User: A lone phenylalanine sits among the charged, polar and aliphatic side chains of a mostly helical site on my target, a DUF465 domain-containing protein from Alphaproteobacteria. How does my nanobody meet this site?

Target: MSKDETALVQELLVKNSEFRTLHEEHQSLKQQIGETGRTMDQFTVERLKKRKLQLKDQMAIILAASSKG

Starting nanobody: EVQLVESGGGLVQAGGSLRLSCAASGFTISNQDFYWYRQAPGKEREWVAAIFDGGSTRYADSVKGRFTISRDNSKNTVYLQMNSLKPEDTAVYYCNVLVRLRGGFVKQYWGQGTQVTVSS

Structure prediction before any mutation:
């Protein structure tokens, strides 16, 4: 599914503002964990990683709905 | 519209104290995670403190014992009490929230920042 899914992801980033917002938030949080995680304790890092995963799960829901239509 | 507005920054001598406020609008703070970050000129932004939806708090080692994060749900405001300030605490301080929205959607918001300057 990776080639068709990759093309759909690119289409969604252009055409679906909700999906684009989720992607931007996910990238921002990923960068923030990478830049600031050195001063964080383990619990705080894992809590931010959980939020990042929630964003990815929301993106997957939209992707799955779009691939059926 | 979600907004975070920081205040309480200023110039203070080393050893002094300041209390920063982060007033939230457009959502209720009671079940959200809040973070304070800071950024000094020419340096990367660094994490300072967190308060989680269960009320537990965490701190960077550099501020532990000197800074306290808290929230007042009645004023929809998060605070950072900064005691025993040092010149190396000089930075712009930002509050940050990850708001849980309907449908499990999570969105990050930042305030504009407030300057803290600690003179020796």
């Amino acid at each position: 599914m990776s080639k068709d899914e990759t093309a759909l992801v690119q289409e969604l980033l252009v055409k679906n503002s909700e999906f684009r917002t989720l992607h931007e938030e996910h990238q921002s949080l990923k960068q923030q964990i990478g830049e600031t995680g050195r001063t964080m304790d383990q619990f705080t890092v894992e809590r931010l990683k959980k939020r990042k995963l929630q964003l990815k799960d929301q993106m997957a829901i939209i992707l799955a709905a779009s691939s059926k239509g | 519209e979600v907004q975070l507005v920081e205040s309480g920054g200023g110039l203070v001598q080393a050893g002094g104290s300041l209390r920063l406020s982060c007033a939230a609008s457009g959502f209720t703070i009671s079940n959200q995670d809040f973070y304070w970050y800071r950024q000094a000129p020419g340096k990367e932004r660094e994490w300072v403190a967190a308060i989680f939806d269960g009320g537990s708090t965490r701190y960077a080692d550099s501020v532990k014992g000197r800074f306290t994060i808290s929230r007042d749900n009645s004023k929809n405001t998060v605070y950072l009490q900064m005691n025993s300030l040092k010149p190396e605490d000089t930075a712009v301080y930002y509050c940050n929230v990850l708001v849980r929205l309907r449908g499990g959607f999570v969105k990050q918001y930042w305030g504009q920042g407030t300057q803290v300057t600690v003179s020796s």

Advisor: Every structure and change in binding described here is computed, not measured. Numbering runs sequentially along each chain, without an antibody scheme.

That phenylalanine, target Phe43, lies against Phe52 and Arg58 of the binder's CDR2 loop. Binder framework residues Tyr37, Trp47 and Trp110 cover the target from Gln32 to Thr44, while binder Asp33, Glu44, Arg58 and Lys107 form salt bridges. This design is our first template, meaning the best design so far.

User: What is the expected effect of Arg58→Ala + Asn96→Gln on binding?

Advisor: It is expected to diminish binding greatly. In the template, binder Arg58 pairs with target Asp41 and rests against Phe43, while Asn96 in CDR3 only grazes target Gln32. The variant cannot be placed reliably. Losing the arginine is a plausible cause, but this pair does not separate the substitutions.

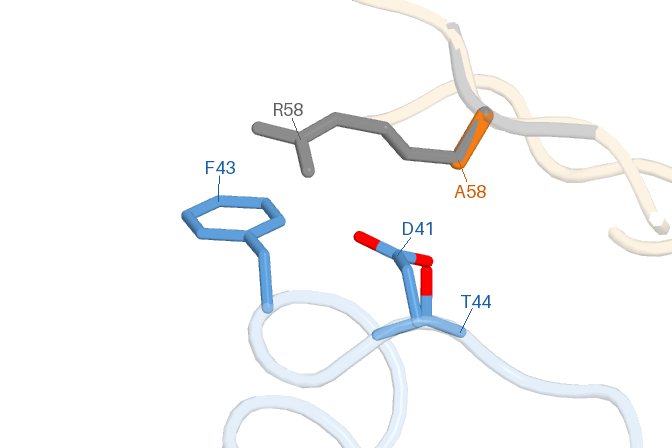
Arg58→Ala overlaid on the template's pose near target Asp41, Phe43 and Thr44, with the old side chain gray, the new one orange and target residues blue. Each close-up shows one of several predicted models, with close polar atoms joined by dashes; some don't hold up in repeat predictions, and the text doesn't count them.

User: Does Asp33→Asn make the association less stable?

Advisor: Yes, it is predicted to become far less stable. Asp33 in CDR1 forms salt bridges with target Arg47 and Arg51. Asparagine has a similar size but no charge, and no dependable pose emerges, suggesting that the negative charge matters.

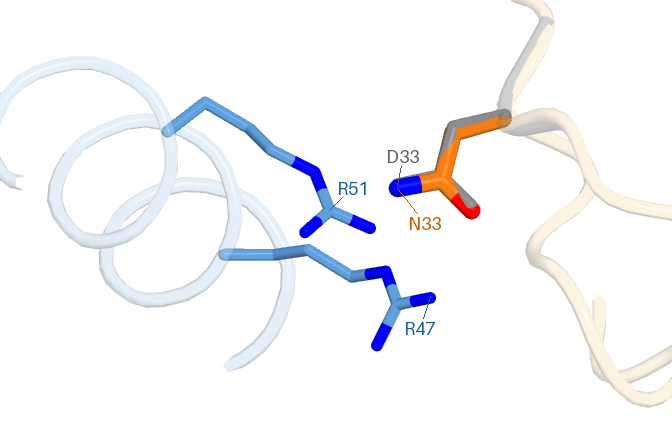
Asp33→Asn overlaid on the template's pose, with target Arg47 and Arg51.

User: Is the Arg58→Tyr variant worse at binding than the template?

Advisor: Yes, it is modelled as far worse, and its placement is uncertain. Tyrosine could in principle stack against target Phe43, but cannot replace the salt bridge to Asp41.

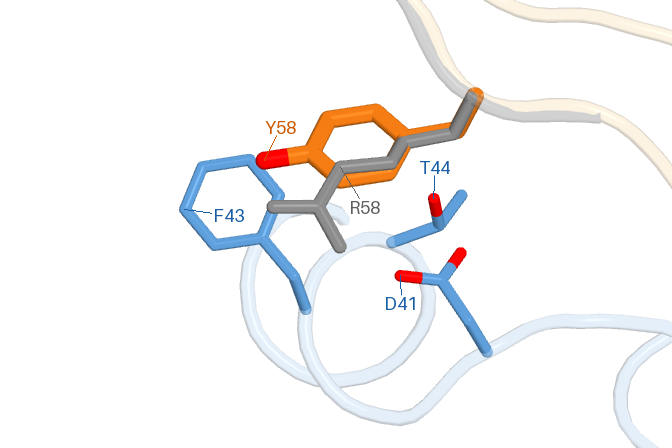
Arg58→Tyr overlaid on the template's pose, with target Asp41, Phe43 and Thr44.

User: Is Asp53→Asn predicted to strengthen or weaken binding?

Advisor: Neither; predicted binding stays about the same. Either residue at this CDR2 position only brushes target Arg47, so this charge seems dispensable. Binder Phe105 gains contact with target Gln58, but the template stays unchanged.

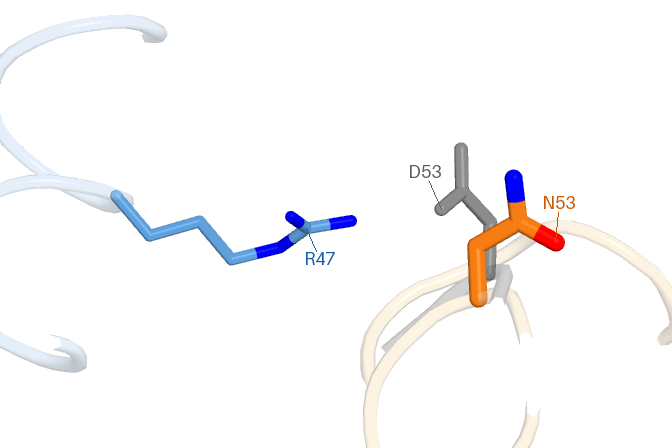
Asp53→Asn beside target Arg47.

User: True or false: Arg58→Leu would outperform the template.

Advisor: False, it is predicted to underperform badly. No reliable complex emerges. Leucine offers hydrophobic surface for target Phe43, but apparently that cannot compensate for losing arginine's reach and its pairing with Asp41.

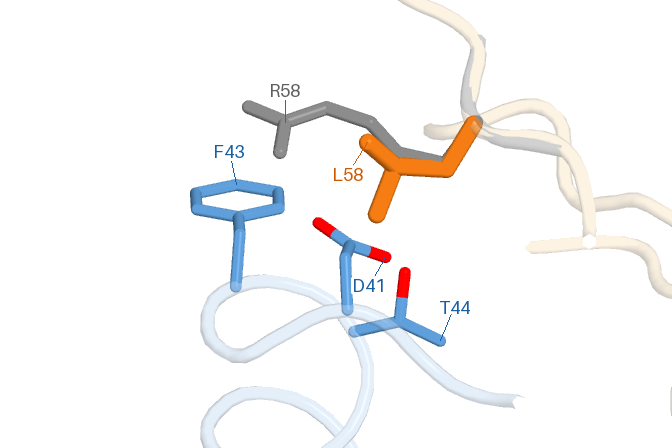
Arg58→Leu overlaid on the template's pose, with target Asp41, Phe43 and Thr44.

User: Assess whether Arg58→Ser damages binding.

Advisor: It does; computed binding suffers severely. The new contacts are uncertain, but serine is neutral and probably too short to engage target Asp41 and Phe43 as arginine does.

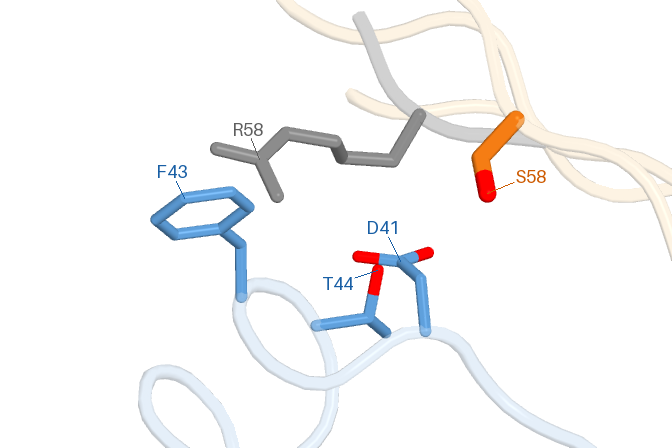
Arg58→Ser with target Asp41, Phe43 and Thr44.

User: What should I expect from Val106→Trp?

Advisor: It is expected to diminish binding. Val106 in CDR3 sits against target Leu55, and the variant has no trustworthy pose. The much larger indole ring may not fit there.

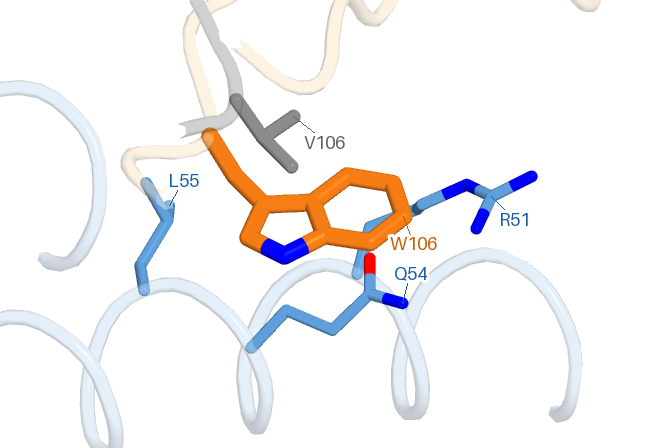
Val106→Trp overlaid on the template's pose, with target Arg51, Gln54 and Leu55.

User: Does Arg58→Gly destabilize the association?

Advisor: Yes, the modelled association becomes far less stable, with no settled placement. Glycine removes the side chain that meets target Asp41 and Phe43. Small, polar, aliphatic and aromatic replacements all fare poorly, which points to their shared loss of the salt bridge.

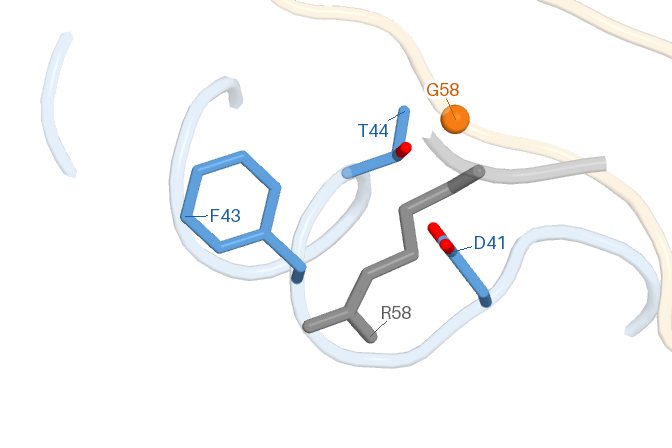
Arg58→Gly with target Asp41, Phe43 and Thr44.

User: Is Gly103→Ala worse at binding than the template?

Advisor: No, it is predicted to be better, and it becomes the template. The backbone hydrogen bond from this CDR3 position to target Gln58 gives way to a faint contact, while binder Gln108 gains packing against target Leu29. Alanine may restrict the loop to a favorable shape, though the local contacts do not explain the gain.

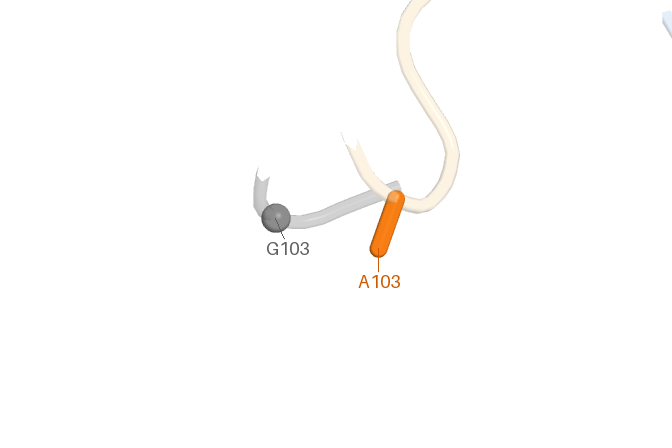
Gly103→Ala, with no target residue close enough to be drawn.

User: Would Phe52→Leu strengthen or weaken binding?

Advisor: It is predicted to weaken it greatly. Binder Phe52 lies across target Phe43, Thr44 and Arg47, and leucine no longer covers Thr44. Packing is also lost between binder Asp33 and target Arg47, and between binder Gln108 and target Leu29. This patch seems to need a broad aromatic face.

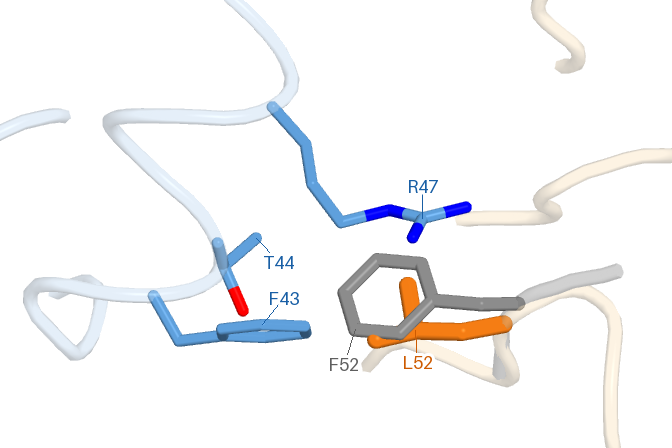
Phe52→Leu with target Phe43, Thr44 and Arg47.

User: True or false: Phe52→Pro + Gly104→Arg would outperform the template.

Advisor: False, it is expected to fall far short, and it cannot be docked with confidence. Proline removes the aromatic ring, while arginine adds bulk where CDR3's Gly104 skims target Gln54, Leu55 and Gln58. Either substitution could be responsible.

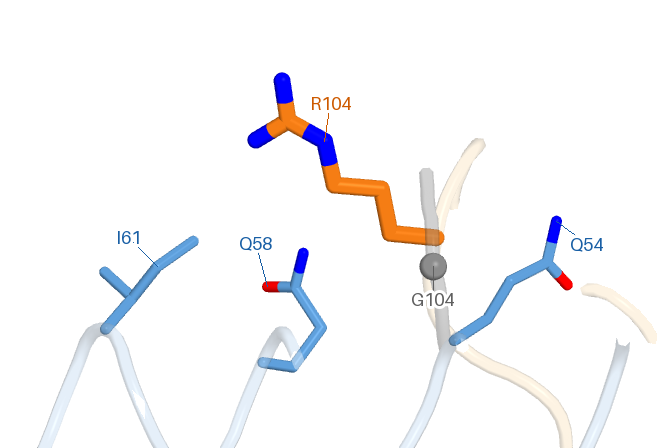
Gly104→Arg overlaid on the template's pose, with target Gln54, Gln58 and Ile61.

User: Assess whether Phe105→Leu damages binding.

Advisor: It doesn't; predicted binding holds steady. Phe105 in CDR3 contacts target Glu18, Thr21 and Leu22, whereas leucine keeps only Leu22. That hydrophobic contact may be enough. The template retains phenylalanine.

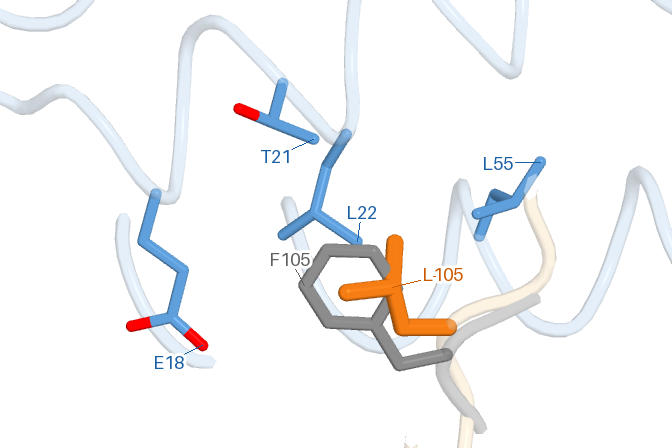
Phe105→Leu with target Glu18, Thr21, Leu22 and Leu55.

User: What is the expected effect of Ala103→Thr?

Advisor: It is expected to have essentially no effect. Both residues only graze target Gln58, so the added hydroxyl and methyl apparently find little to do. Alanine stays.

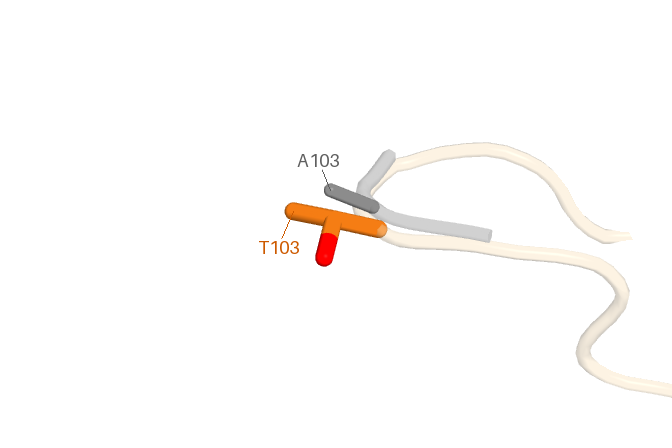
Ala103→Thr, with no target residue near enough to show.

User: Does Asp33→Ile + Phe52→Pro make the association less stable?

Advisor: Yes, far less stable in the prediction, which yields no reliable pose. The binder loses both the charge that pairs with target Arg47 and Arg51 and the ring covering Phe43, Thr44 and Arg47. Both losses probably hurt, in unknown proportions.

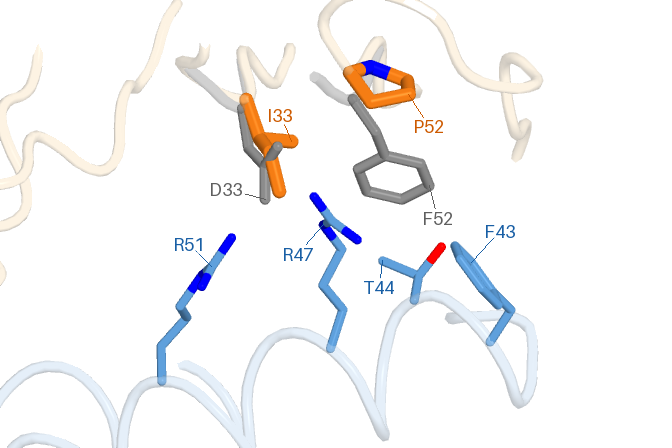
Asp33→Ile + Phe52→Pro overlaid on the template's pose, with target Phe43, Thr44, Arg47 and Arg51.

User: Is the Phe105→Ile variant worse than the template?

Advisor: No, its computed binding is about equivalent, and it is not adopted. Like leucine, isoleucine keeps target Leu22 while giving up Glu18 and Thr21, suggesting that several hydrophobic shapes serve here.

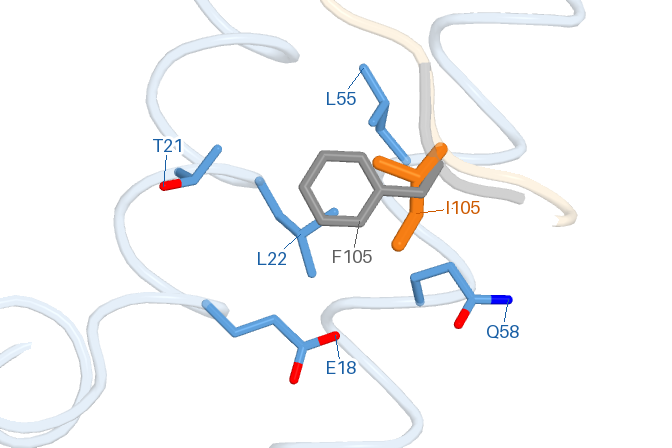
Phe105→Ile with target Glu18, Thr21, Leu22, Leu55 and Gln58.

User: Is Tyr35→Trp predicted to strengthen or weaken binding?

Advisor: It is predicted to weaken it. Tyr35 in CDR1 rests on target Leu48, and tryptophan reaches Met40 and Thr44 as well. The added contacts do not explain the decline, though the larger ring might fit with some strain.

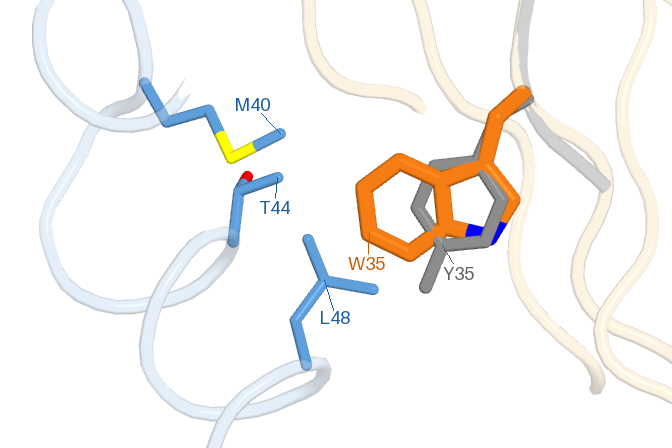
Tyr35→Trp with target Met40, Thr44 and Leu48.

User: True or false: Arg100→Gln + Val106→Thr would outperform the template.

Advisor: True, it is predicted to bind better, and both CDR3 substitutions join the template. Binder Arg100 sits near the like charges of target Arg47 and Arg51, whereas glutamine makes no persistent contact. Threonine keeps valine's contact with target Arg51 but loses Leu55. Relief of repulsion is a reasonable explanation, but neither substitution is tested alone.

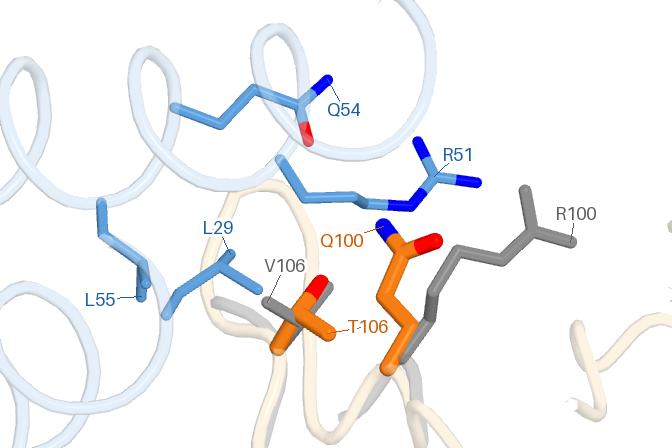
Arg100→Gln + Val106→Thr with target Leu29, Arg51, Gln54 and Leu55.

User: Assess whether Phe52→Trp damages binding.

Advisor: It doesn't; modelled binding improves, and this variant becomes the template. Tryptophan meets the same target residues, Phe43, Thr44 and Arg47, and its wider ring may cover them more fully. Elsewhere, binder Arg102 gains a hydrogen bond to target Gln58, and binder Phe105 gains contact with target Glu18.

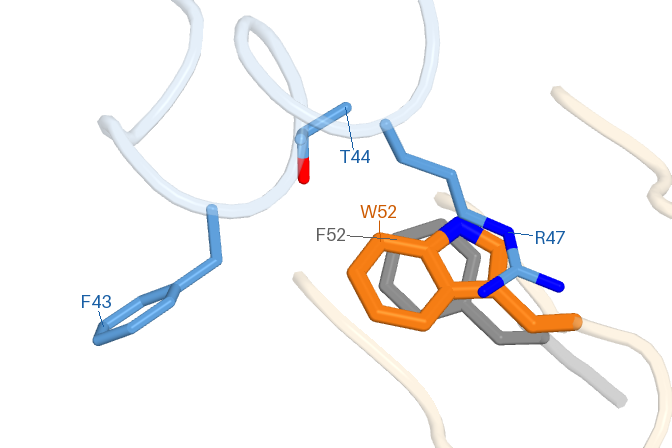
Phe52→Trp with target Phe43, Thr44 and Arg47.

User: What effect is Lys107→Ala expected to have?

Advisor: It is expected to diminish binding, so lysine stays. Lys107 in CDR3 lies against target Glu25 and forms a salt bridge with it, while alanine hardly reaches it. Losing that pair probably drives the decline. Binder Asp33 also loses its packing against target Arg47, and binder Arg102 its hydrogen bond to target Gln58.

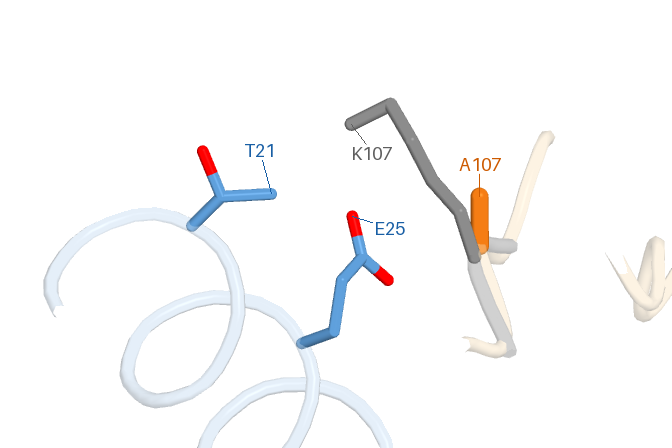
Lys107→Ala with target Thr21 and Glu25.

User: Which design is best overall?

Advisor: The one carrying Phe52→Trp + Arg100→Gln + Gly103→Ala + Val106→Thr. It is predicted to bind far better than the starting nanobody, with a confidently modelled interface.

Final nanobody: EVQLVESGGGLVQAGGSLRLSCAASGFTISNQDFYWYRQAPGKEREWVAAIWDGGSTRYADSVKGRFTISRDNSKNTVYLQMNSLKPEDTAVYYCNVLVQLRAGFTKQYWGQGTQVTVSS

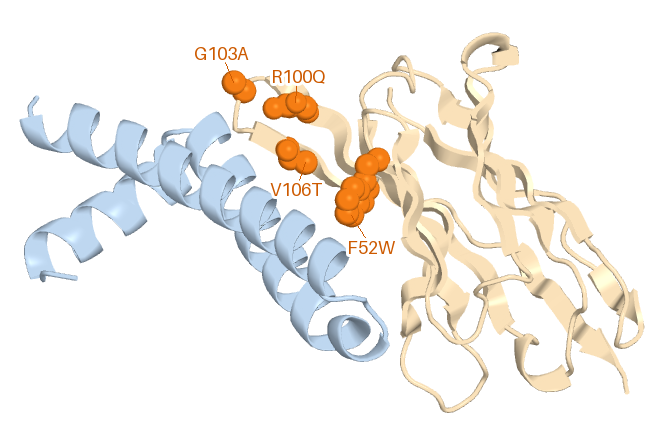
The whole final complex, with the target pale blue, the binder pale orange and side chains that differ from the start as orange spheres.

User: What does this target want from a binder?

Advisor: The predictions favor matched charges around an aromatic patch. Keep binder Asp33 against target Arg47 and Arg51, binder Arg58 against target Asp41 and Phe43, and binder Lys107 against target Glu25. Binder position 52 does best with a broad aromatic side chain, especially tryptophan. Framework Tyr37, Glu44, Trp47 and Trp110 also line the interface, though no variant tests them.

CDR3 allows more freedom. Alanine or threonine suits position 103, and phenylalanine, leucine or isoleucine suits 105. Neutral Gln100 together with Thr106 is favored, possibly because it removes a positive charge near the target's arginines.

The predictions argue against neutralizing binder positions 33, 58 or 107, removing the aromatic ring at 52, or placing tryptophan at 35 or 106.